Biochemist: The target is a YabP/YqfC family sporulation protein from Clostridia.

Target sequence: MGEKTDKVRFGLTGGTIRTEILGSRRLILEGCDGIVEYGAEEIGFRCGRQQVWVKGKNLQLVRVEEDSAVLTGKIEEVAYR

Starting nanobody sequence: QVQLVESGGGLVQAGGSLRLSCAASGSLSDFIAVGWYRQAPGKQRELVAAIIAGGITYYADSVKGRFTISRGNAKNTVYLQMNSLSVEDTAVYYCAAGKDAGFSIRKLFRGPSYWGQGTQVTVSS

Co-folded model of the target and the binder:
């Protein structure tokens, strides 16, 4: 594995995607730049050329920043596509 | 294709209010982002306000506290309430919608976007 020192920039090309799950009730996603699907059971994020899909129950976005999002709910599955 | 039609523009005195409406030919609930842009004469089009998925709203600094974006009870309508208007708010206002939303104002619409024809707002002193 190469060094993980890259910072996210405009365009997010070549950035590192990071997902942190806290107690299966909160997910922090970094390195993504958009939302492609939103629902209480599934949220899809665009992260450059990849997508990150979160499945669960009662999912809700609570914060969106330049390159990150925080969501709450019961986190059941996280898939990279 | 979805078509967006703006209404509610017009002439208003400074300090006054206007409410803009955007009606879609279909449901806006299929869109990740819906918002309002404006373009003043000789200037580039700028984002004024948007609602993205989850109900998260965004406002340009120049309108924060004065303008409010909301969805209508009908799922094909978005409103922009504009209070405390000044001459600097004079512009053509455009409704826009997208099925892919960015996290920042400069990249709000990343996929296909749909635009209305615009409605003129003129604020007189």
């Amino acid at each position: 594995m190469g060094e993980k020192t890259d910072k996210v920039r405009f365009g997010l090309t070549g950035g590192t995607i990071r997902t942190e799950i806290l107690g299966s009730r909160r997910l922090i996603l970094e390195g993504c730049d958009g939302i492609v699907e939103y629902g209480a059971e599934e949220i899809g994020f665009r992260c450059g050329r990849q997508q990150v899909w979160v499945k669960g129950k009662n999912l809700q976005l609570v914060r969106v920043e330049e390159d990150s999002a925080v969501l709450t709910g019961k986190i059941e599955e996280v898939a990279y596509r | 294709q979805v078509q967006l039609v703006e209404s509610g523009g017009g002439l208003v005195q400074a300090g006054g209010s206007l409410r803009l409406s955007c009606a879609a030919s279909g449901s806006l609930s299929d869109f990740i982002a819906v918002g309002w842009y404006r373009q003043a004469p000789g200037k580039q089009r700028e984002l004024v306000a948007a609602i993205i998925a989850g109900g998260i709203t965004y406002y340009a600094d120049s309108v924060k506290g004065r303008f409010t974006i909301s969805r209508g009870n009908a799922k094909n309508t978005v409103y922009l309430q504009m209070n405390s208007l000044s001459v600097e708010d004079t512009a053509v206002y455009y409704c826009a919608a997208g099925k892919d939303a960015g996290f920042s104002i400069r990249k709000l619409f990343r996929g296909p976007s749909y635009w209305g024809q615009g409605t003129q707002v003129t604020v007189s002193s």

Structural biologist: All the structures and binding effects here are computed, and only experiments could confirm them.

Biochemist: With residues numbered sequentially along each chain, the first mutant has R to S at position 106, in the nanobody's CDR3. What happens?

Structural biologist: Predicted affinity is essentially unchanged. Neither arginine nor serine keeps a steady contact with the target, so removing the long, positive side chain appears to cost nothing. The starting nanobody remains the template, meaning the best design so far, on which the next edit is made.

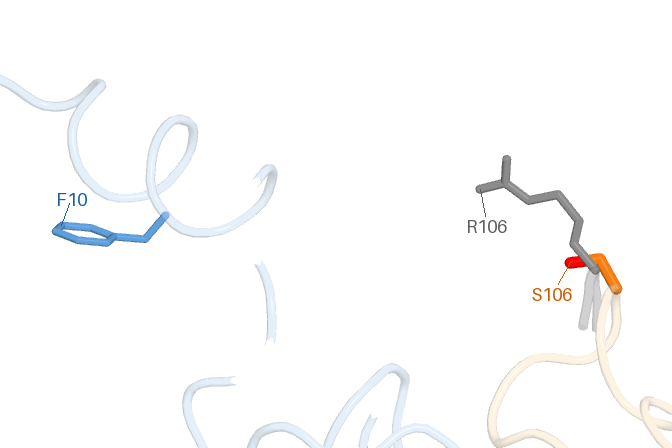
R to S at binder position 106 near target F10, with the old side chain gray, the new one orange and target residues blue. In every panel, a dashed line is a polar contact in that particular model; some don't hold up in repeat predictions, and the text doesn't count them.

Biochemist: What about A to L at position 53, in CDR2?

Structural biologist: The modelled interface deteriorates. Alanine rests its methyl group against target Y38, whereas the leucine mutant cannot be placed on the target with confidence. Both residues are hydrophobic, so my inference is that leucine needs more room than this spot offers. Alanine stays.

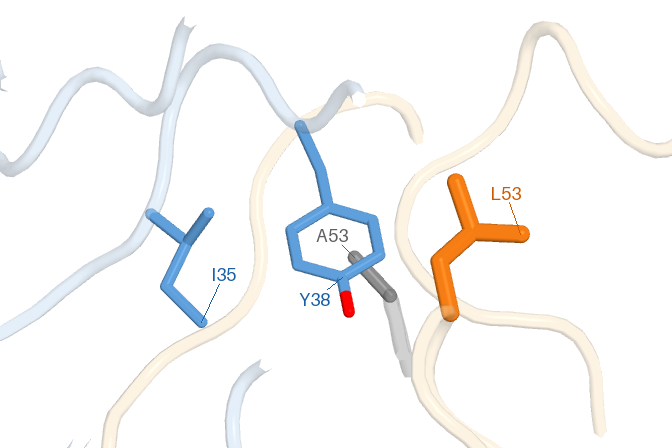
A to L at binder position 53, with target I35 and Y38.

Biochemist: How does K to Y at position 99, in CDR3, fare?

Structural biologist: It scores level with the template. Lysine only grazes target I35 and V36, and tyrosine does the same. An aromatic ring could suit such hydrophobic neighbours, but it gains no real packing here, and the edit is left behind.

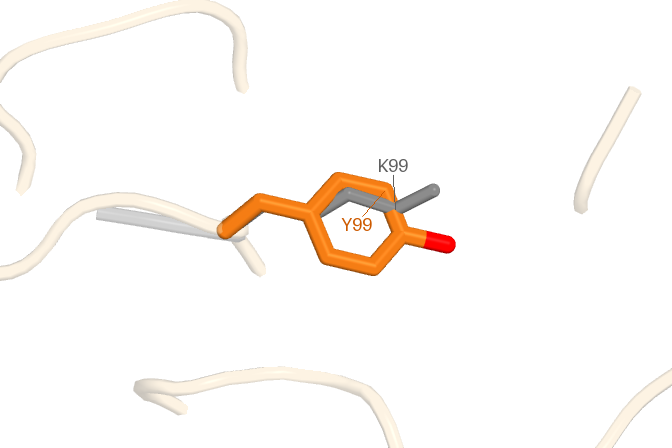
K to Y at binder position 99, with no target residue close enough to be drawn.

Biochemist: And the same exchange further along the loop, K to Y at position 107?

Structural biologist: Computed binding holds steady. The lysine has no lasting partner on the target, and the tyrosine finds none either, so the template keeps K107.

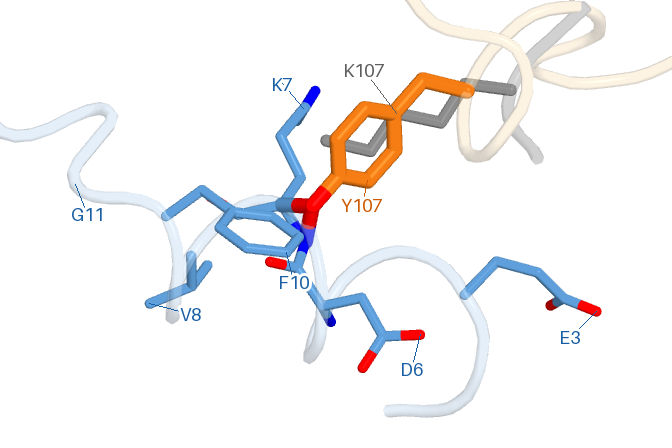
K to Y at binder position 107, with target E3, D6, K7, V8, F10 and G11.

Biochemist: What does R to V at position 106 do?

Structural biologist: It makes no appreciable difference in silico and is not kept. Valine, like the arginine it replaces, forms no persistent contact. Charged, small polar and branched hydrophobic residues now give similar results here, which suggests this side chain contributes little to the interface.

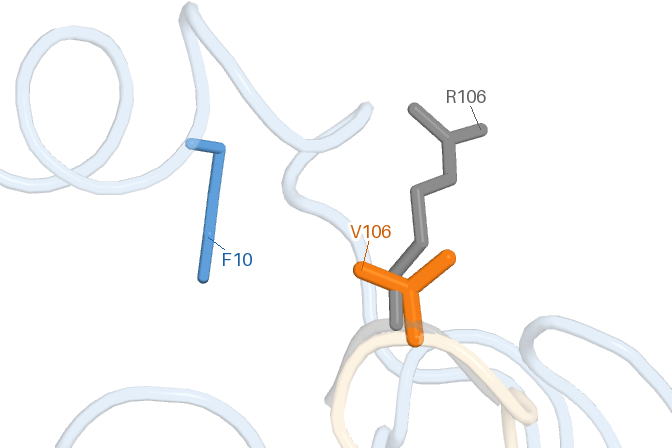
R to V at binder position 106, with target F10.

Biochemist: Still in CDR3, what follows from F to E at position 103?

Structural biologist: Predicted affinity falls. The phenylalanine nestles among target C32, D33, G34, I35 and F45, together with V64, E66, D67, S68 and A69, and its backbone hydrogen bonds to the backbone of D33. With glutamate, no reliable binding arrangement emerges. The likely trouble is losing a broad, nonpolar ring and putting a charge in its place, perhaps made worse by the acidic residues around the site. The template retains F103.

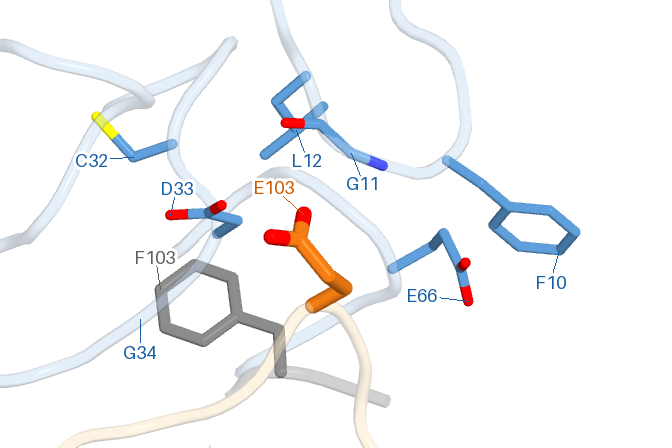
F to E at binder position 103, laid onto the template's pose, with target F10, G11, L12, C32, D33, G34 and E66.

Biochemist: What about a charge reversal in CDR3, D to K at position 100?

Structural biologist: The mutant scores about the same as the template. Aspartate forms a salt bridge with target R46. Lysine gives that up and lies against target V36, while the binder's I32, in CDR1, gains contact with target Y38. Either the new packing offsets the loss or the bridge is worth little. The edit is not adopted.

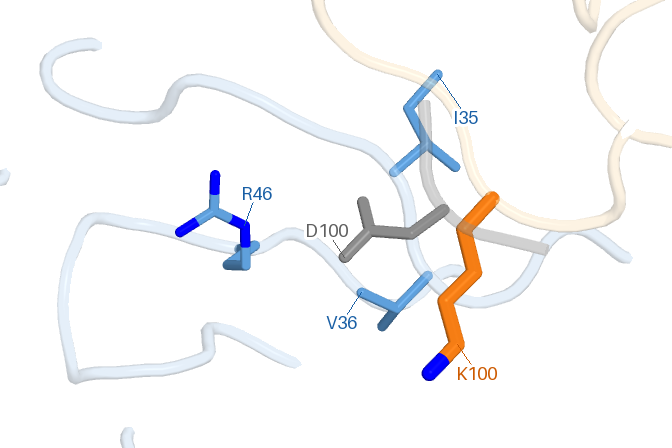
D to K at binder position 100, with target I35, V36 and R46.

Biochemist: How does A to T at position 53 compare?

Structural biologist: It underperforms in silico. Where alanine sits against target Y38, threonine leaves the nanobody's placement uncertain. Threonine is smaller and more polar than leucine, but both are bulkier than alanine, so crowding is a plausible common cause. Alanine is retained.

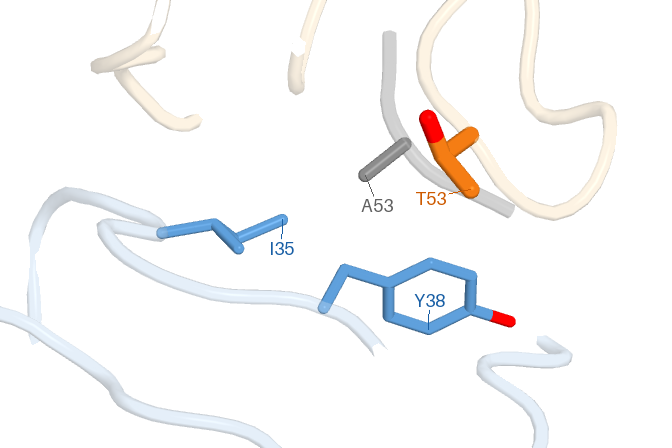
A to T at binder position 53, with target I35 and Y38.

Biochemist: And R to D at position 110, in CDR3?

Structural biologist: Predicted affinity rises, and this mutant becomes the template. Arginine makes a salt bridge with target D33, while the aspartate has no steady partner in this model. Elsewhere, binder I32 picks up packing against target Y38, and binder D100 against target V36. The loops may settle more favorably without the arginine, although the contacts at position 110 alone do not explain the gain. A salt bridge in a model is evidently no guarantee that a residue is the best choice.

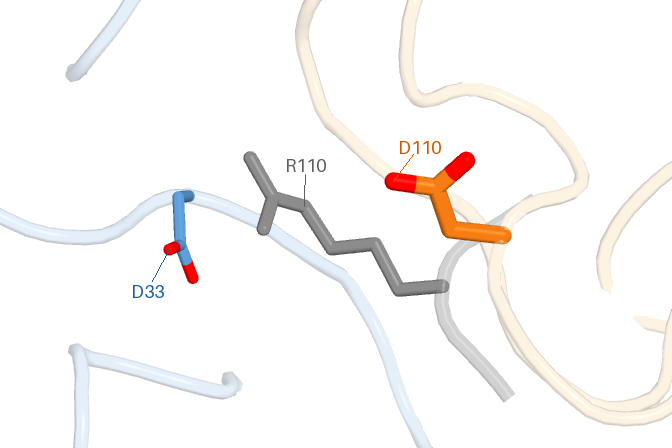
R to D at binder position 110, with target D33.

Biochemist: On that template, what comes of A to K at position 53?

Structural biologist: Computed binding goes down, so the edit is dropped. Alanine's contact with target Y38 gives way to a complex too uncertain to interpret. Hydrophobic, polar and positively charged replacements all do worse, which points to size more than to any particular chemistry.

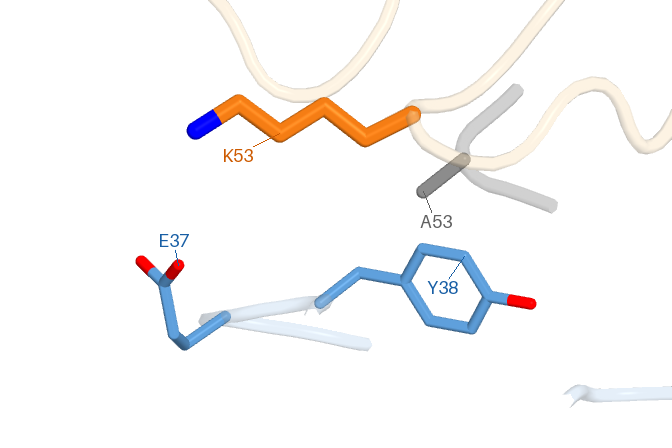
A to K at binder position 53, with target E37 and Y38.

Biochemist: What is the result of D to W at position 100?

Structural biologist: Predicted affinity stays about where it is, and the template is unchanged. Aspartate now both touches target V36 and pairs with target R46, whereas tryptophan keeps only the V36 contact. The position seems to have room for a large ring without rewarding it, and once again losing the salt bridge carries no evident net cost.

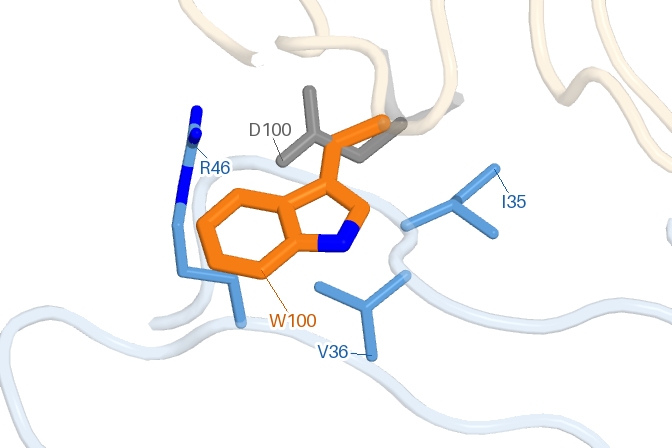
D to W at binder position 100, with target I35, V36 and R46.

Biochemist: How about F to R at position 103?

Structural biologist: That mutant scores far below the template. Phenylalanine fills the site lined by target I35, F45, V64 and A69, and with arginine the prediction cannot settle on a credible complex. A positive charge might look attractive beside target D33, E66 and D67, but charges of both signs do poorly. I infer that the site depends on nonpolar packing by the ring, and F103 stays.

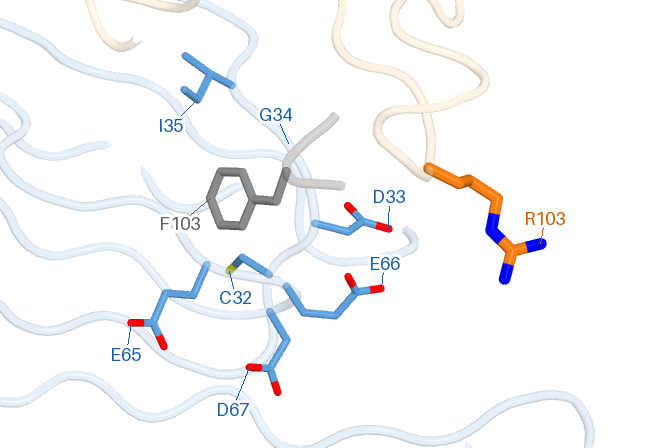
F to R at binder position 103, laid onto the template's pose, with target C32, D33, G34, I35, E65, E66 and D67.

Biochemist: Over in CDR2, what happens with Y to K at position 58?

Structural biologist: The modelled interface improves. Tyrosine only brushes target V64, whereas lysine packs against it and donates a hydrogen bond to its backbone. Lysine has a flexible hydrocarbon stem that can lie along a valine and an amino group that can reach a carbonyl oxygen, and that combination probably accounts for the gain. K58 joins D110 in the template.

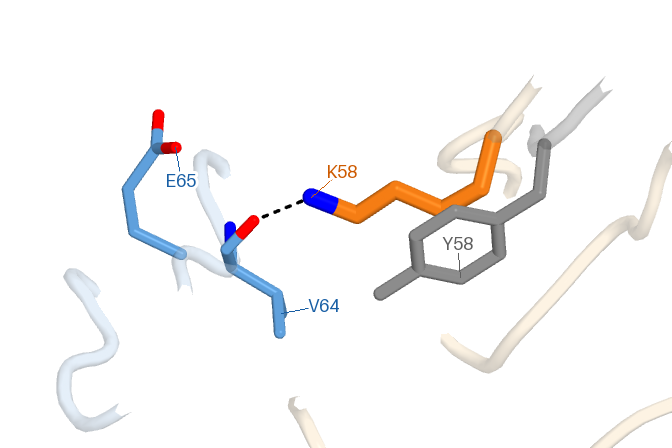
Y to K at binder position 58, with target V64 and E65.

Biochemist: What does D to T at position 100 give?

Structural biologist: Computed binding goes up, and T100 is carried forward. Threonine keeps aspartate's contact with target V36 and loses its salt bridge to target R46. Simply removing the negative charge is an incomplete explanation, since lysine and tryptophan do that without benefit. A compact, uncharged, branched side chain may fit better beside the valine. That is tentative, because all of these residues can touch V36, and the lysine and tryptophan mutants come from earlier templates.

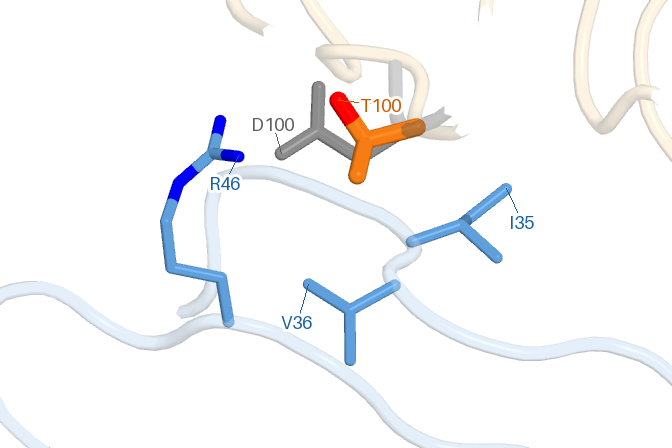
D to T at binder position 100, with target I35, V36 and R46.

Biochemist: And K to G at position 107?

Structural biologist: The result is roughly a tie in silico. Neither residue engages the target consistently. Elsewhere, the mutant loses contacts that the current template has: a hydrogen bond from binder S104 to target E66, and a salt bridge between binder D110 and target R46. Glycine may loosen the loop, but those polar contacts seem to count for little. Lysine remains.

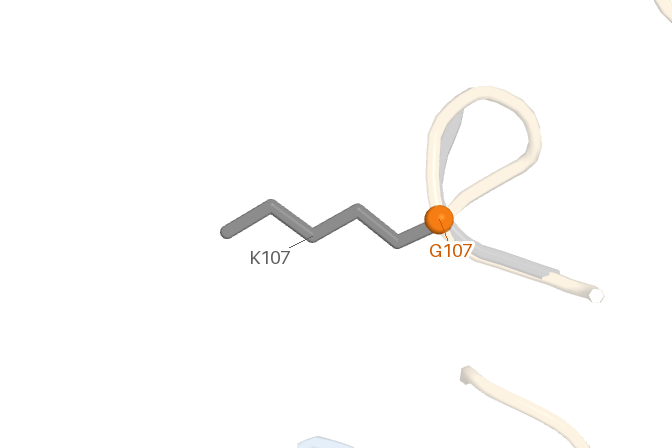
K to G at binder position 107, with no target residue near enough to be drawn.

Biochemist: How does S to K at position 104, also in CDR3, turn out?

Structural biologist: Predicted affinity hardly moves. Serine hydrogen bonds to target E66, and lysine instead leans against that residue without forming a salt bridge. Bringing opposite charges near each other yields no clear advantage here, so serine is kept.

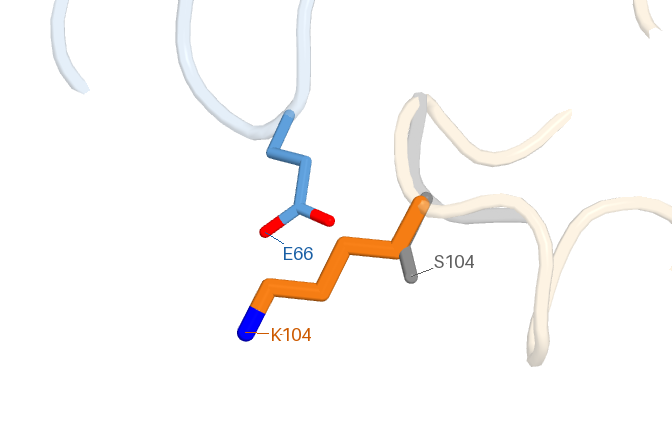
S to K at binder position 104, with target E66.

Biochemist: Which design comes out best overall?

Structural biologist: It is the template carrying R to D at position 110, Y to K at position 58 and D to T at position 100. It scores far above the starting nanobody, and its interface is predicted with moderate confidence.

Final sequence: QVQLVESGGGLVQAGGSLRLSCAASGSLSDFIAVGWYRQAPGKQRELVAAIIAGGITKYADSVKGRFTISRGNAKNTVYLQMNSLSVEDTAVYYCAAGKTAGFSIRKLFDGPSYWGQGTQVTVSS

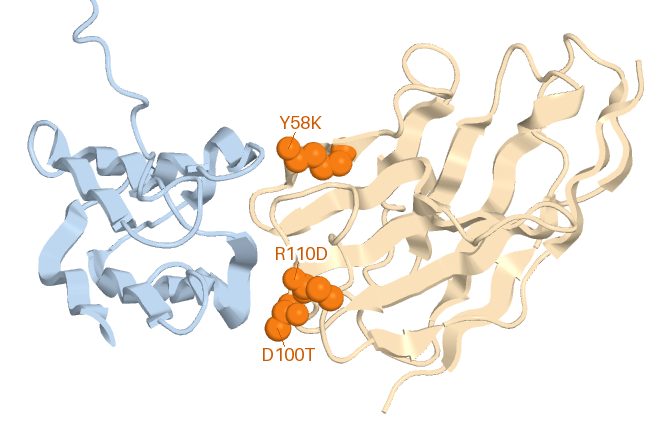
The whole final complex, with the target pale blue, the binder pale orange and the side chains that differ from the start as orange spheres.

Biochemist: So what does this target want from a binder?

Structural biologist: The predictions favor close packing supported by backbone hydrogen bonds. At the centre is binder F103, with its ring among target I35, F45, V64, A69 and their neighbours. The backbones of binder A101 and F103 pair with those of target I35 and D33, respectively. Binder I32 covers target I35, E37 and Y38, binder I52 meets target V64, and binder I56 lies along target L61 to V64, although no mutant tests those isoleucines.

Around that core, the models prefer a small alanine at binder position 53 against target I35 and Y38, a lysine at 58 that reaches the backbone of target V64, and a threonine at 100 beside target V36. At binder position 110 they favor aspartate over arginine. It pairs with target R46 in the final model, but its advantage appears before that bridge does.

The changes to avoid, on these predictions, are extra bulk at binder position 53 and a charged residue in place of F103. The edits tried at binder positions 99, 104, 106 and 107 leave computed binding much the same, and the starting salt bridges to target D33 and R46 need not be preserved for their own sake.